# An antibody Fv against an AhpD family protein

A largely helical surface that mixes greasy side chains with charged ones poses a double problem: a partner must cover the nonpolar patches while compensating the polar groups it strips of water. Here that surface belongs to an alkylhydroperoxidase AhpD family core domain protein from Desulfitobacteriaceae.

Target sequence: MPNVELLSEDSVSPEVQEIFAQLKEKHGEIPAPFRAMAHHPKYLKLVLNKMETVMGSDVLDLPTKLAIAFAVSTLNKCDFCISMYAKQLHGVGFTEQQLIEILAVIDFVTAMNHFNNGMLVKPE

Starting Fv, heavy and light chains: VH: EVQLVESGGGLVQPGGSLRLSCAASGFTLSKNYMHWVRQAPGKGLEWVASIISSQGMTSYADSVKGRFTISADTSKNTAYLQMNSLRAEDTAVYYCARMKFFVDGFGIFRPTLAYWGQGTLVTVSS VL: DIQMTQSPSSLSASVGDRVTITCRASQSIEDYLAWYQQKPGKAPKLLIYSASRLQSGVPSRFSGSRSGTDFTLTISSLQPEDFATYYCQQNLNALKVTFGQGTKVEIK

Co-folded model of the target and the binder:
């Protein structure tokens, strides 16, 4: 059970109804996170603007953004996110070998982090 | 505004070579998936090649593999299709297209060829 | 490789008719399917992405659906501007896409 009600189109303010109508037109549905955020319309608008800015920018290419998202999801242990970003990495054209190398970098850096933390190694 | 302008089409003999250009404006070409799609007279659309040059990744249709090379020049914001060993069946209008990714609230990206140039005609005949 | 089998290759219809065009993928492509409209002498125009999502500015008479590996484009009430050729396209891998062979919709 989600901790808050996932609001529907008919239970939100007219302003949020318009936002939901645009999301439904663009995506065919209103994603559950936005239905939860709709309890706080100002925050919902902020998140939608952030998503457009971050995902609409081409300062970084999409494969780079997805590798970052996969690494963050792996470290945060979000099983759904890990599975979905792994699929997305395939979808942007990474080979099996490249997917393993992405994970190998995550593994190596994580191991170095554990070593430094365990030995209290600090920059001098 | 996104714009794609193809050039370099023309008449060429079988076995000849030709280089098509796709000049892009309104976005950074090297950070986007660029595609060449062709259409023979009276026929359907056929995907030819793709590139995302910032990642050094390319792909080719089997029908052109080994004969065509897709590339990009970041300084000119331009993609190219080098066509070698041309055959009569390569006669087509060649479109340059940019892929757009729609993202949902779960972070799932859905690609599509949303931006197209007007095409350039390549005729391969003796 | 993923093949898209589109049917019919052509059809004749009158203004106001309901038109249905289908594509079948040779393997699972989930919702990674787009529909395009092309008029003579013009570049293709995106109608539907993600199997069922309408592109901005596309009239609501267009709809898309999926059942397993079978995909359907429906025009609920055909208009004069809808006489064109329609293509499906799989895009499961952004570097390697495949078009169906197209369906020409002609005036009856």
């Amino acid at each position: 059970m989600p901790n808050v009600e996932l609001l529907s189109e008919d239970s939100v303010s007219p302003e949020v109804q318009e936002i939901f109508a645009q999301l439904k037109e663009k995506h065919g549905e209103i994603p559950a996170p936005f239905r939860a955020m709709a309890h706080h319309p100002k925050y919902l608008k902020l998140v939608l603007n952030k998503m457009e800015t971050v995902m609409g920018s081409d300062v970084l290419d999409l494969p780079t953004k997805l590798a970052i998202a996969f690494a963050v999801s792996t470290l945060n242990k979000c099983d759904f996110c890990i599975s979905m970003y792994a699929k997305q990495l395939h979808g942007v054209g990474f080979t099996e070998q490249q997917l393993i190398e992405i994970l190998a970098v995550i593994d190596f850096v994580t191991a170095m982090n554990h070593f430094n933390n365990g030995m209290l190694v600090k920059p001098e | 505004e996104v714009q794609l302008v193809e050039s370099g089409g023309g008449l060429v003999q079988p076995g000849g070579s030709l280089r098509l250009s796709c000049a892009a404006s309104g976005f950074t070409l090297s950070k986007n998936y660029m595609h060449w799609v062709r259409q023979a007279p009276g026929k359907g659309l056929e995907w030819v090649a793709s590139i995302i040059s910032s990642q050094g990744m390319t792909s080719y249709a089997d029908s052109v593999k080994g004969r065509f090379t897709i590339s990009a020049d970041t300084s000119k914001n331009t993609a190219y299709l080098q066509m070698n060993s041309l055959r009569a069946e390569d006669t087509a209008v060649y479109y340059c297209a940019r892929m757009k990714f729609f993202v949902d609230g779960f972070g799932i990206f859905r690609p599509t060829l949303a931006y197209w140039g007007q095409g350039t005609l390549v005729t391969v005949s003796s | 490789d993923i093949q898209m089998t589109q049917s019919p290759s052509s059809l004749s219809a009158s203004v106001g008719d309901r038109v249905t065009i289908t594509c079948r993928a040779s393997q699972s492509i989930e919702d990674y399917l787009a529909w395009y409209q092309q008029k003579p002498g013009k570049a293709p125009k995106l109608l539907i992405y993600s199997a069922s999502r309408l592109q901005s500015g596309v009239p609501s008479r267009f709809s898309g659906s999926r059942s397993g590996t079978d995909f359907t484009l429906t025009i609920s009430s055909l208009q004069p501007e809808d006489f064109a050729t329609y293509y499906c396209q799989q895009n499961l891998n952004a570097l390697k896409v495949t078009f169906g062979q197209g369906t020409k919709v002609e005036i009856k």

Numbering runs sequentially along each chain. All structures and shifts in binding are computed, and none is measured. Each candidate is made from, and compared with, the best design so far, called the parent sequence.

## Heavy Gly105Tyr

Binding with heavy Gly105Tyr is predicted to hold. In the third heavy loop, CDR-H3, the glycine only grazes target Pro31 and Phe34, whereas tyrosine rests against both and against Ile30. The added nonpolar contact brings no clear benefit, and glycine stays.

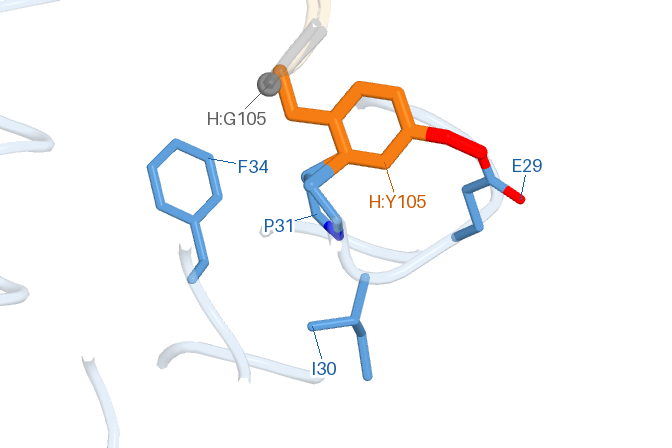
Heavy Gly105Tyr, with the old side chain gray, the new one orange, and target Glu29, Ile30, Pro31 and Phe34 blue. These views use one predicted model apiece and draw its polar contacts as dashes; the text goes by what most predictions agree on, which may be fewer bonds.

## Heavy Asp104Asn

The candidate with heavy Asp104Asn is expected to bind about as avidly as the parent sequence. This CDR-H3 aspartate lies near the like charge of target Glu29, and the neutral amide lies against target His27 instead. Any repulsion relieved seems minor, and the change is not kept.

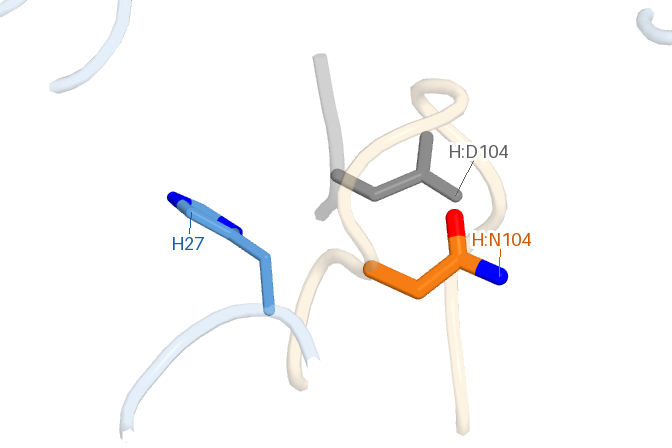
Heavy Asp104Asn beside target His27.

## Heavy Val103Leu

The heavy Val103Leu variant is predicted to associate more readily than its parent. Valine, in CDR-H3, makes a backbone hydrogen bond to target His27. Leucine gives this up but reaches target Met51 and Met55, while light Arg53 shifts from target Gly28 toward Lys26. The longer aliphatic side chain probably suits the pliable, nonpolar methionines. This candidate becomes the parent sequence.

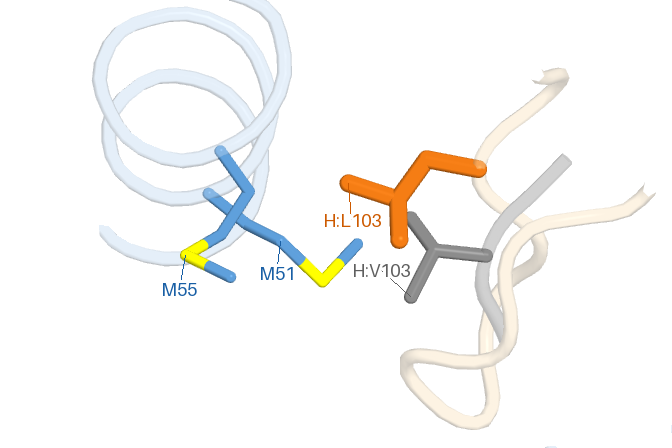
Heavy Val103Leu with target Met51 and Met55.

## Heavy Asn32His

Predicted binding with heavy Asn32His stays about level. The CDR-H1 asparagine has no lasting contact with the target, whereas histidine hydrogen-bonds to target Asp58. Neighboring heavy Lys31 loses its packing against target Asp61, which may offset the gain. The parent sequence stands.

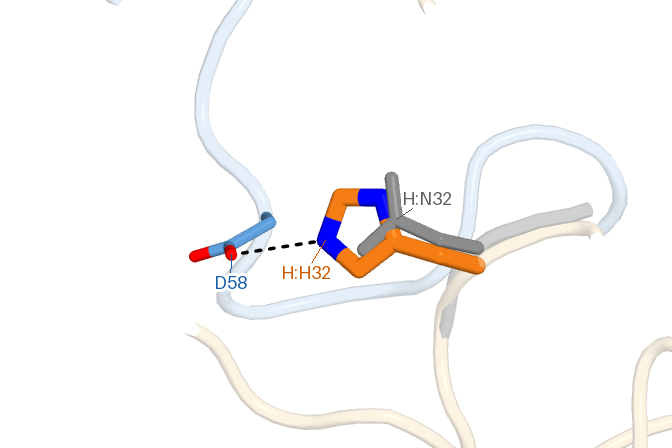
Heavy Asn32His beside target Asp58.

## Heavy Gln55Asn

The candidate with heavy Gln55Asn is expected to bind far less avidly than the parent sequence. The CDR-H2 glutamine hydrogen-bonds to target Asp61 and Thr64 and lies against Asp61 and Pro63. Asparagine offers the same amide on an arm one methylene shorter, perhaps too short to serve both partners. No reliable pose emerges to confirm this, and glutamine is retained.

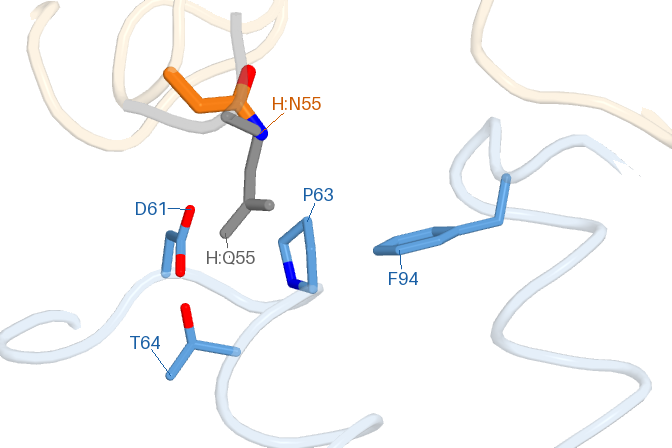
Heavy Gln55Asn with target Asp61, Pro63, Thr64 and Phe94.

## Heavy Phe27Ser

The heavy Phe27Ser variant is predicted to associate far less readily than its parent, and is discarded. The phenylalanine makes no steady target contact, and the serine variant cannot be placed with confidence, so contacts offer no explanation. An aromatic ring here commonly supports the fold of CDR-H1, which a small polar residue may fail to do.

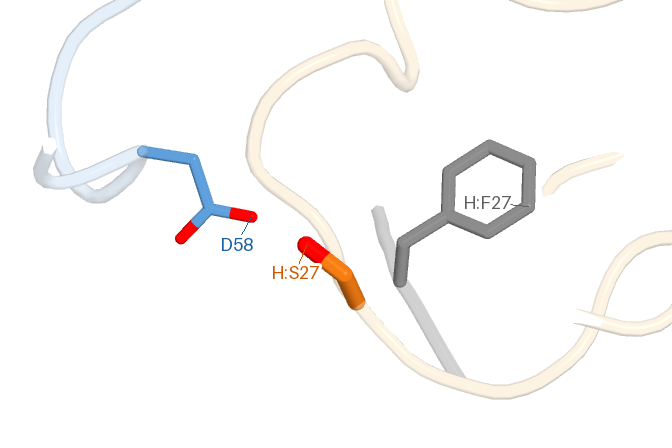
Heavy Phe27Ser, laid onto the parent's pose, with target Asp58.

## Light Glu30Asn

Binding with light Glu30Asn is predicted to be essentially unchanged. The CDR-L1 glutamate forms a salt bridge with target Lys87, and asparagine puts no stable contact in its place. The ion pair may be worth little because water solvates both charges well. Glutamate remains in the parent sequence.

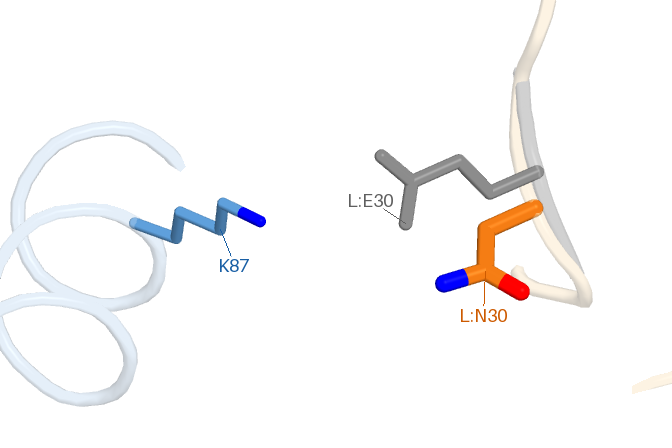
Light Glu30Asn beside target Lys87.

## Heavy Arg110Trp

The candidate with heavy Arg110Trp is expected to bind more avidly than the parent sequence, and replaces it. The contacts do not say why. Neither CDR-H3 side chain touches the target consistently, and light Arg53 loses a hydrogen bond to the backbone of target Lys26 along with its packing on His27. An indirect effect on the loop's shape or charge is possible.

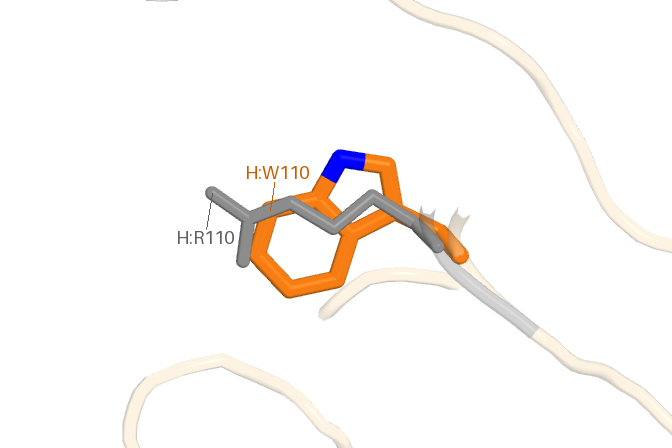
Heavy Arg110Trp, with no target residue close enough to be drawn.

## Heavy Gly105Ser and Phe106Pro

The variant combining heavy Gly105Ser and Phe106Pro is predicted to associate less readily than its parent. Serine settles against target Leu23, which glycine only brushed. Proline keeps phenylalanine's contacts with target His27 and Pro31 and trades Glu29 for Leu23. Losing the aromatic face or restricting the backbone could be the cost, but the two changes cannot be separated. Neither is kept.

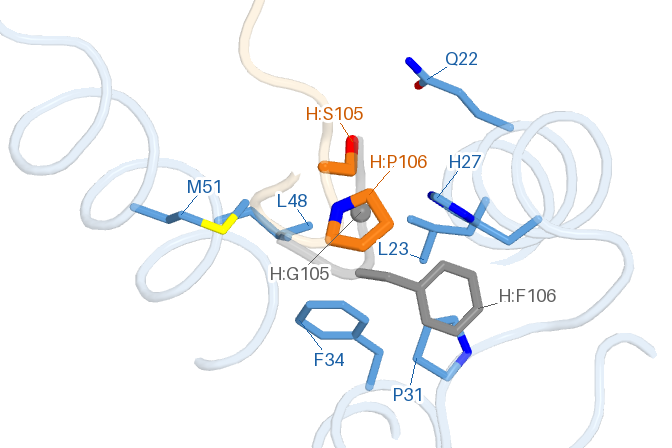
Heavy Gly105Ser and Phe106Pro near target Leu23, His27, Pro31 and Phe34.

## Heavy Leu103Phe and light Leu92Phe

Binding with heavy Leu103Phe and light Leu92Phe is predicted to worsen. The heavy-chain ring meets target Met51 and Met55, where leucine in this parent engages only Met55. Light position 92, in CDR-L3, skims target Gly91 with either residue. One of the rigid rings may fit poorly, though the contacts do not reveal which. Both leucines stay.

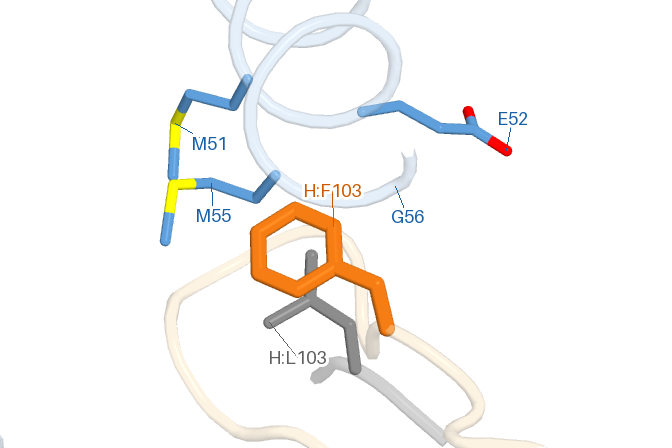
Heavy Leu103Phe with target Met51, Glu52, Met55 and Gly56.

## Heavy Asn32His and Gly105Tyr

The candidate with heavy Asn32His and Gly105Tyr is expected to bind more avidly than the parent sequence. Histidine hydrogen-bonds to and lies against target Asp58, which asparagine did not engage. Tyrosine replaces glycine's glancing contacts with packing on target Ile19, Leu23 and Leu48, and heavy Phe106 gains target Leu23 and Phe80.

Each change alone was neutral in an earlier parent. Tyrosine now occupies a different nonpolar patch, perhaps because heavy Leu103 and Trp110 have altered the loop. Neither change can take sole credit, and both pass into the new parent sequence.

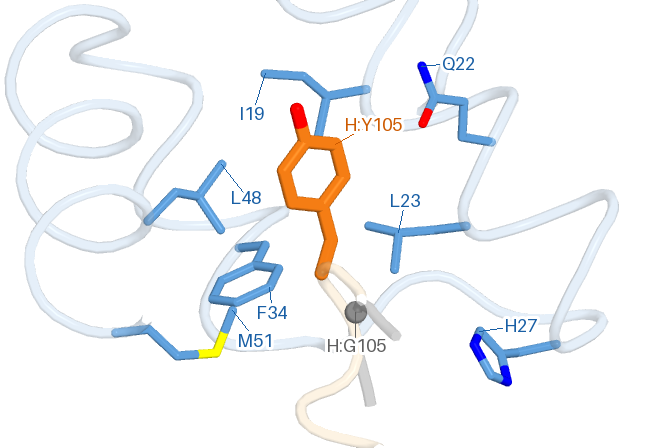
Heavy Gly105Tyr among target Ile19, Leu23, Phe34, Leu48 and Met51.

## Heavy Tyr105Asn and Phe106Trp

The variant with heavy Tyr105Asn and Phe106Trp is predicted to associate about as readily as its parent. Asparagine leaves target Ile19 and Leu48, lies against Leu23, His27 and Pro31, and hydrogen-bonds to the backbone of Leu23, Gly28 and Glu29. Tryptophan keeps only target Pro31 and Phe80 of phenylalanine's partners, and contacts shift elsewhere in both chains. Polar bonding appears to compensate for lost packing, and the parent sequence is retained.

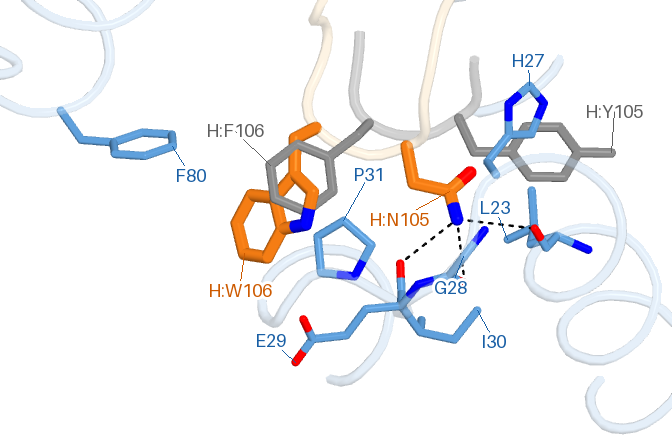
Heavy Tyr105Asn and Phe106Trp near target Leu23, His27, Gly28, Glu29, Pro31 and Phe80.

## Heavy Lys31Arg

Binding with heavy Lys31Arg is predicted to hold. The CDR-H1 lysine lies on target Val59 and hydrogen-bonds to its backbone. Arginine does the same, adding a bond to the backbone of target Asp58 and packing on Leu60 and Asp61. Either long cationic side chain seems adequate, and lysine stays.

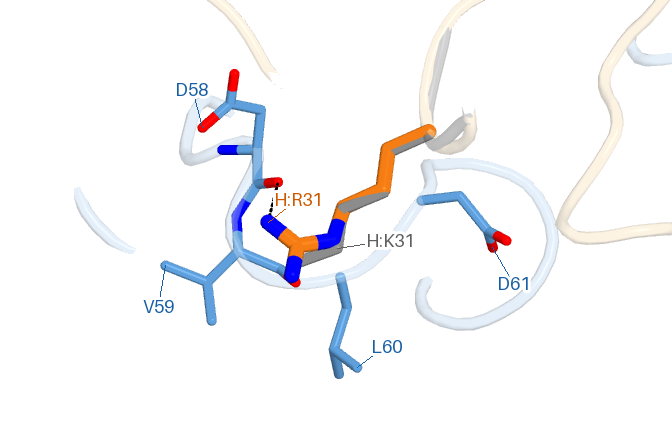
Heavy Lys31Arg along target Asp58, Val59, Leu60 and Asp61.

## Heavy Ser53Pro

The candidate with heavy Ser53Pro is expected to bind less avidly than the parent sequence. Neither residue holds a contact with the target, but adjacent heavy Ile52 loses its packing on target Pro63. Proline's constrained backbone plausibly distorts CDR-H2, and the change is set aside.

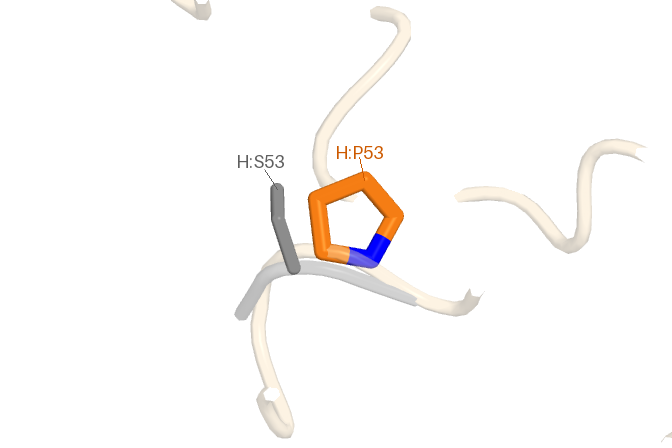
Heavy Ser53Pro, with no target residue near enough to be shown.

## Heavy Gly107Gln

The heavy Gly107Gln variant is predicted to associate less readily than its parent. Glutamine preserves glycine's backbone hydrogen bond to target Gln88 and adds a bond to Tyr85. However, heavy Tyr105 moves from target Ile19 toward Phe34 and Met51, heavy Phe106 leaves target Leu23, and heavy Asp104 loses its hydrogen bond to target His27. Accommodating a side chain seems to displace CDR-H3, so glycine is kept.

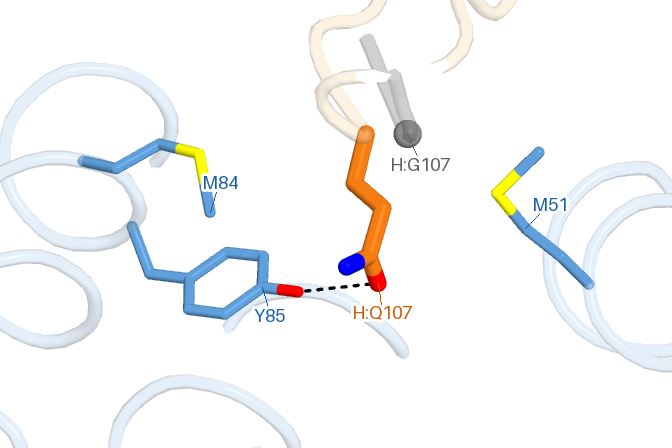
Heavy Gly107Gln with target Met51, Met84 and Tyr85.

## Heavy Ile108Leu and Phe109Glu

Binding with heavy Ile108Leu and Phe109Glu is predicted to worsen sharply. Isoleucine rests on target His27, whereas leucine merely grazes Gln88. Phenylalanine covers target Met55, Leu62 and Leu66 and bonds through its backbone to Gln88, whereas glutamate has only a hydrogen bond to Gln88. Heavy Lys31, Leu103 and Phe106 also shed contacts. A carboxylate at this greasy patch is the likelier cause, though neither change is tried alone. Both are rejected.

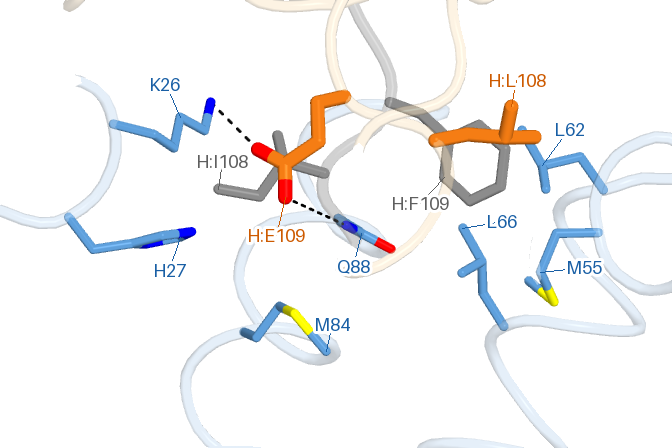
Heavy Ile108Leu and Phe109Glu near target His27, Met55, Leu62, Leu66 and Gln88.

## What the target asks of a binder

The best design carries heavy Asn32His, Val103Leu, Gly105Tyr and Arg110Trp. It has a confidently modelled interface and is predicted to bind far better than the starting Fv.

Final sequence: VH: EVQLVESGGGLVQPGGSLRLSCAASGFTLSKHYMHWVRQAPGKGLEWVASIISSQGMTSYADSVKGRFTISADTSKNTAYLQMNSLRAEDTAVYYCARMKFFLDYFGIFWPTLAYWGQGTLVTVSS VL: DIQMTQSPSSLSASVGDRVTITCRASQSIEDYLAWYQQKPGKAPKLLIYSASRLQSGVPSRFSGSRSGTDFTLTISSLQPEDFATYYCQQNLNALKVTFGQGTKVEIK

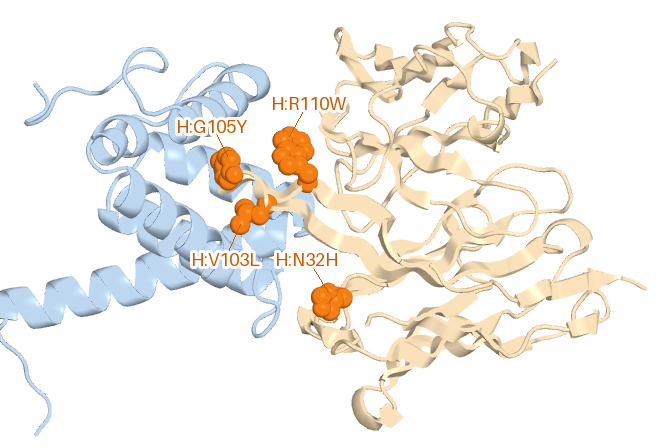
The final complex, with the target pale blue, the binder pale orange and side chains that differ from the start as orange spheres.

The predictions favor a largely hydrophobic CDR-H3. Heavy Leu103 meets target Met51 and Met55, heavy Phe109 covers target Met55, Leu62 and Leu66, and heavy Phe106 spans target Leu23, Pro31 and Phe80. Heavy Tyr105 reaches target Ile19, Leu23 and Leu48, although asparagine serves comparably when paired with heavy Trp106. Tryptophan is preferred to arginine at heavy 110, where it lies against target Lys26 in the final model.

The target's stretch from Asp58 to Thr64 favors hydrogen-bonding partners of sufficient reach: glutamine at heavy 55, lysine or arginine at heavy 31, and possibly histidine at heavy 32. The charges at heavy 104 and light 30 appeared dispensable in the parents tested.

The predictions argue against shortening heavy Gln55 and against disturbing residues that probably shape the loops, namely heavy Phe27, Ser53 and Gly107. On the less direct evidence of paired changes, they also disfavor a charge at heavy 109, serine and proline at heavy 105 and 106, and phenylalanines at both heavy 103 and light 92.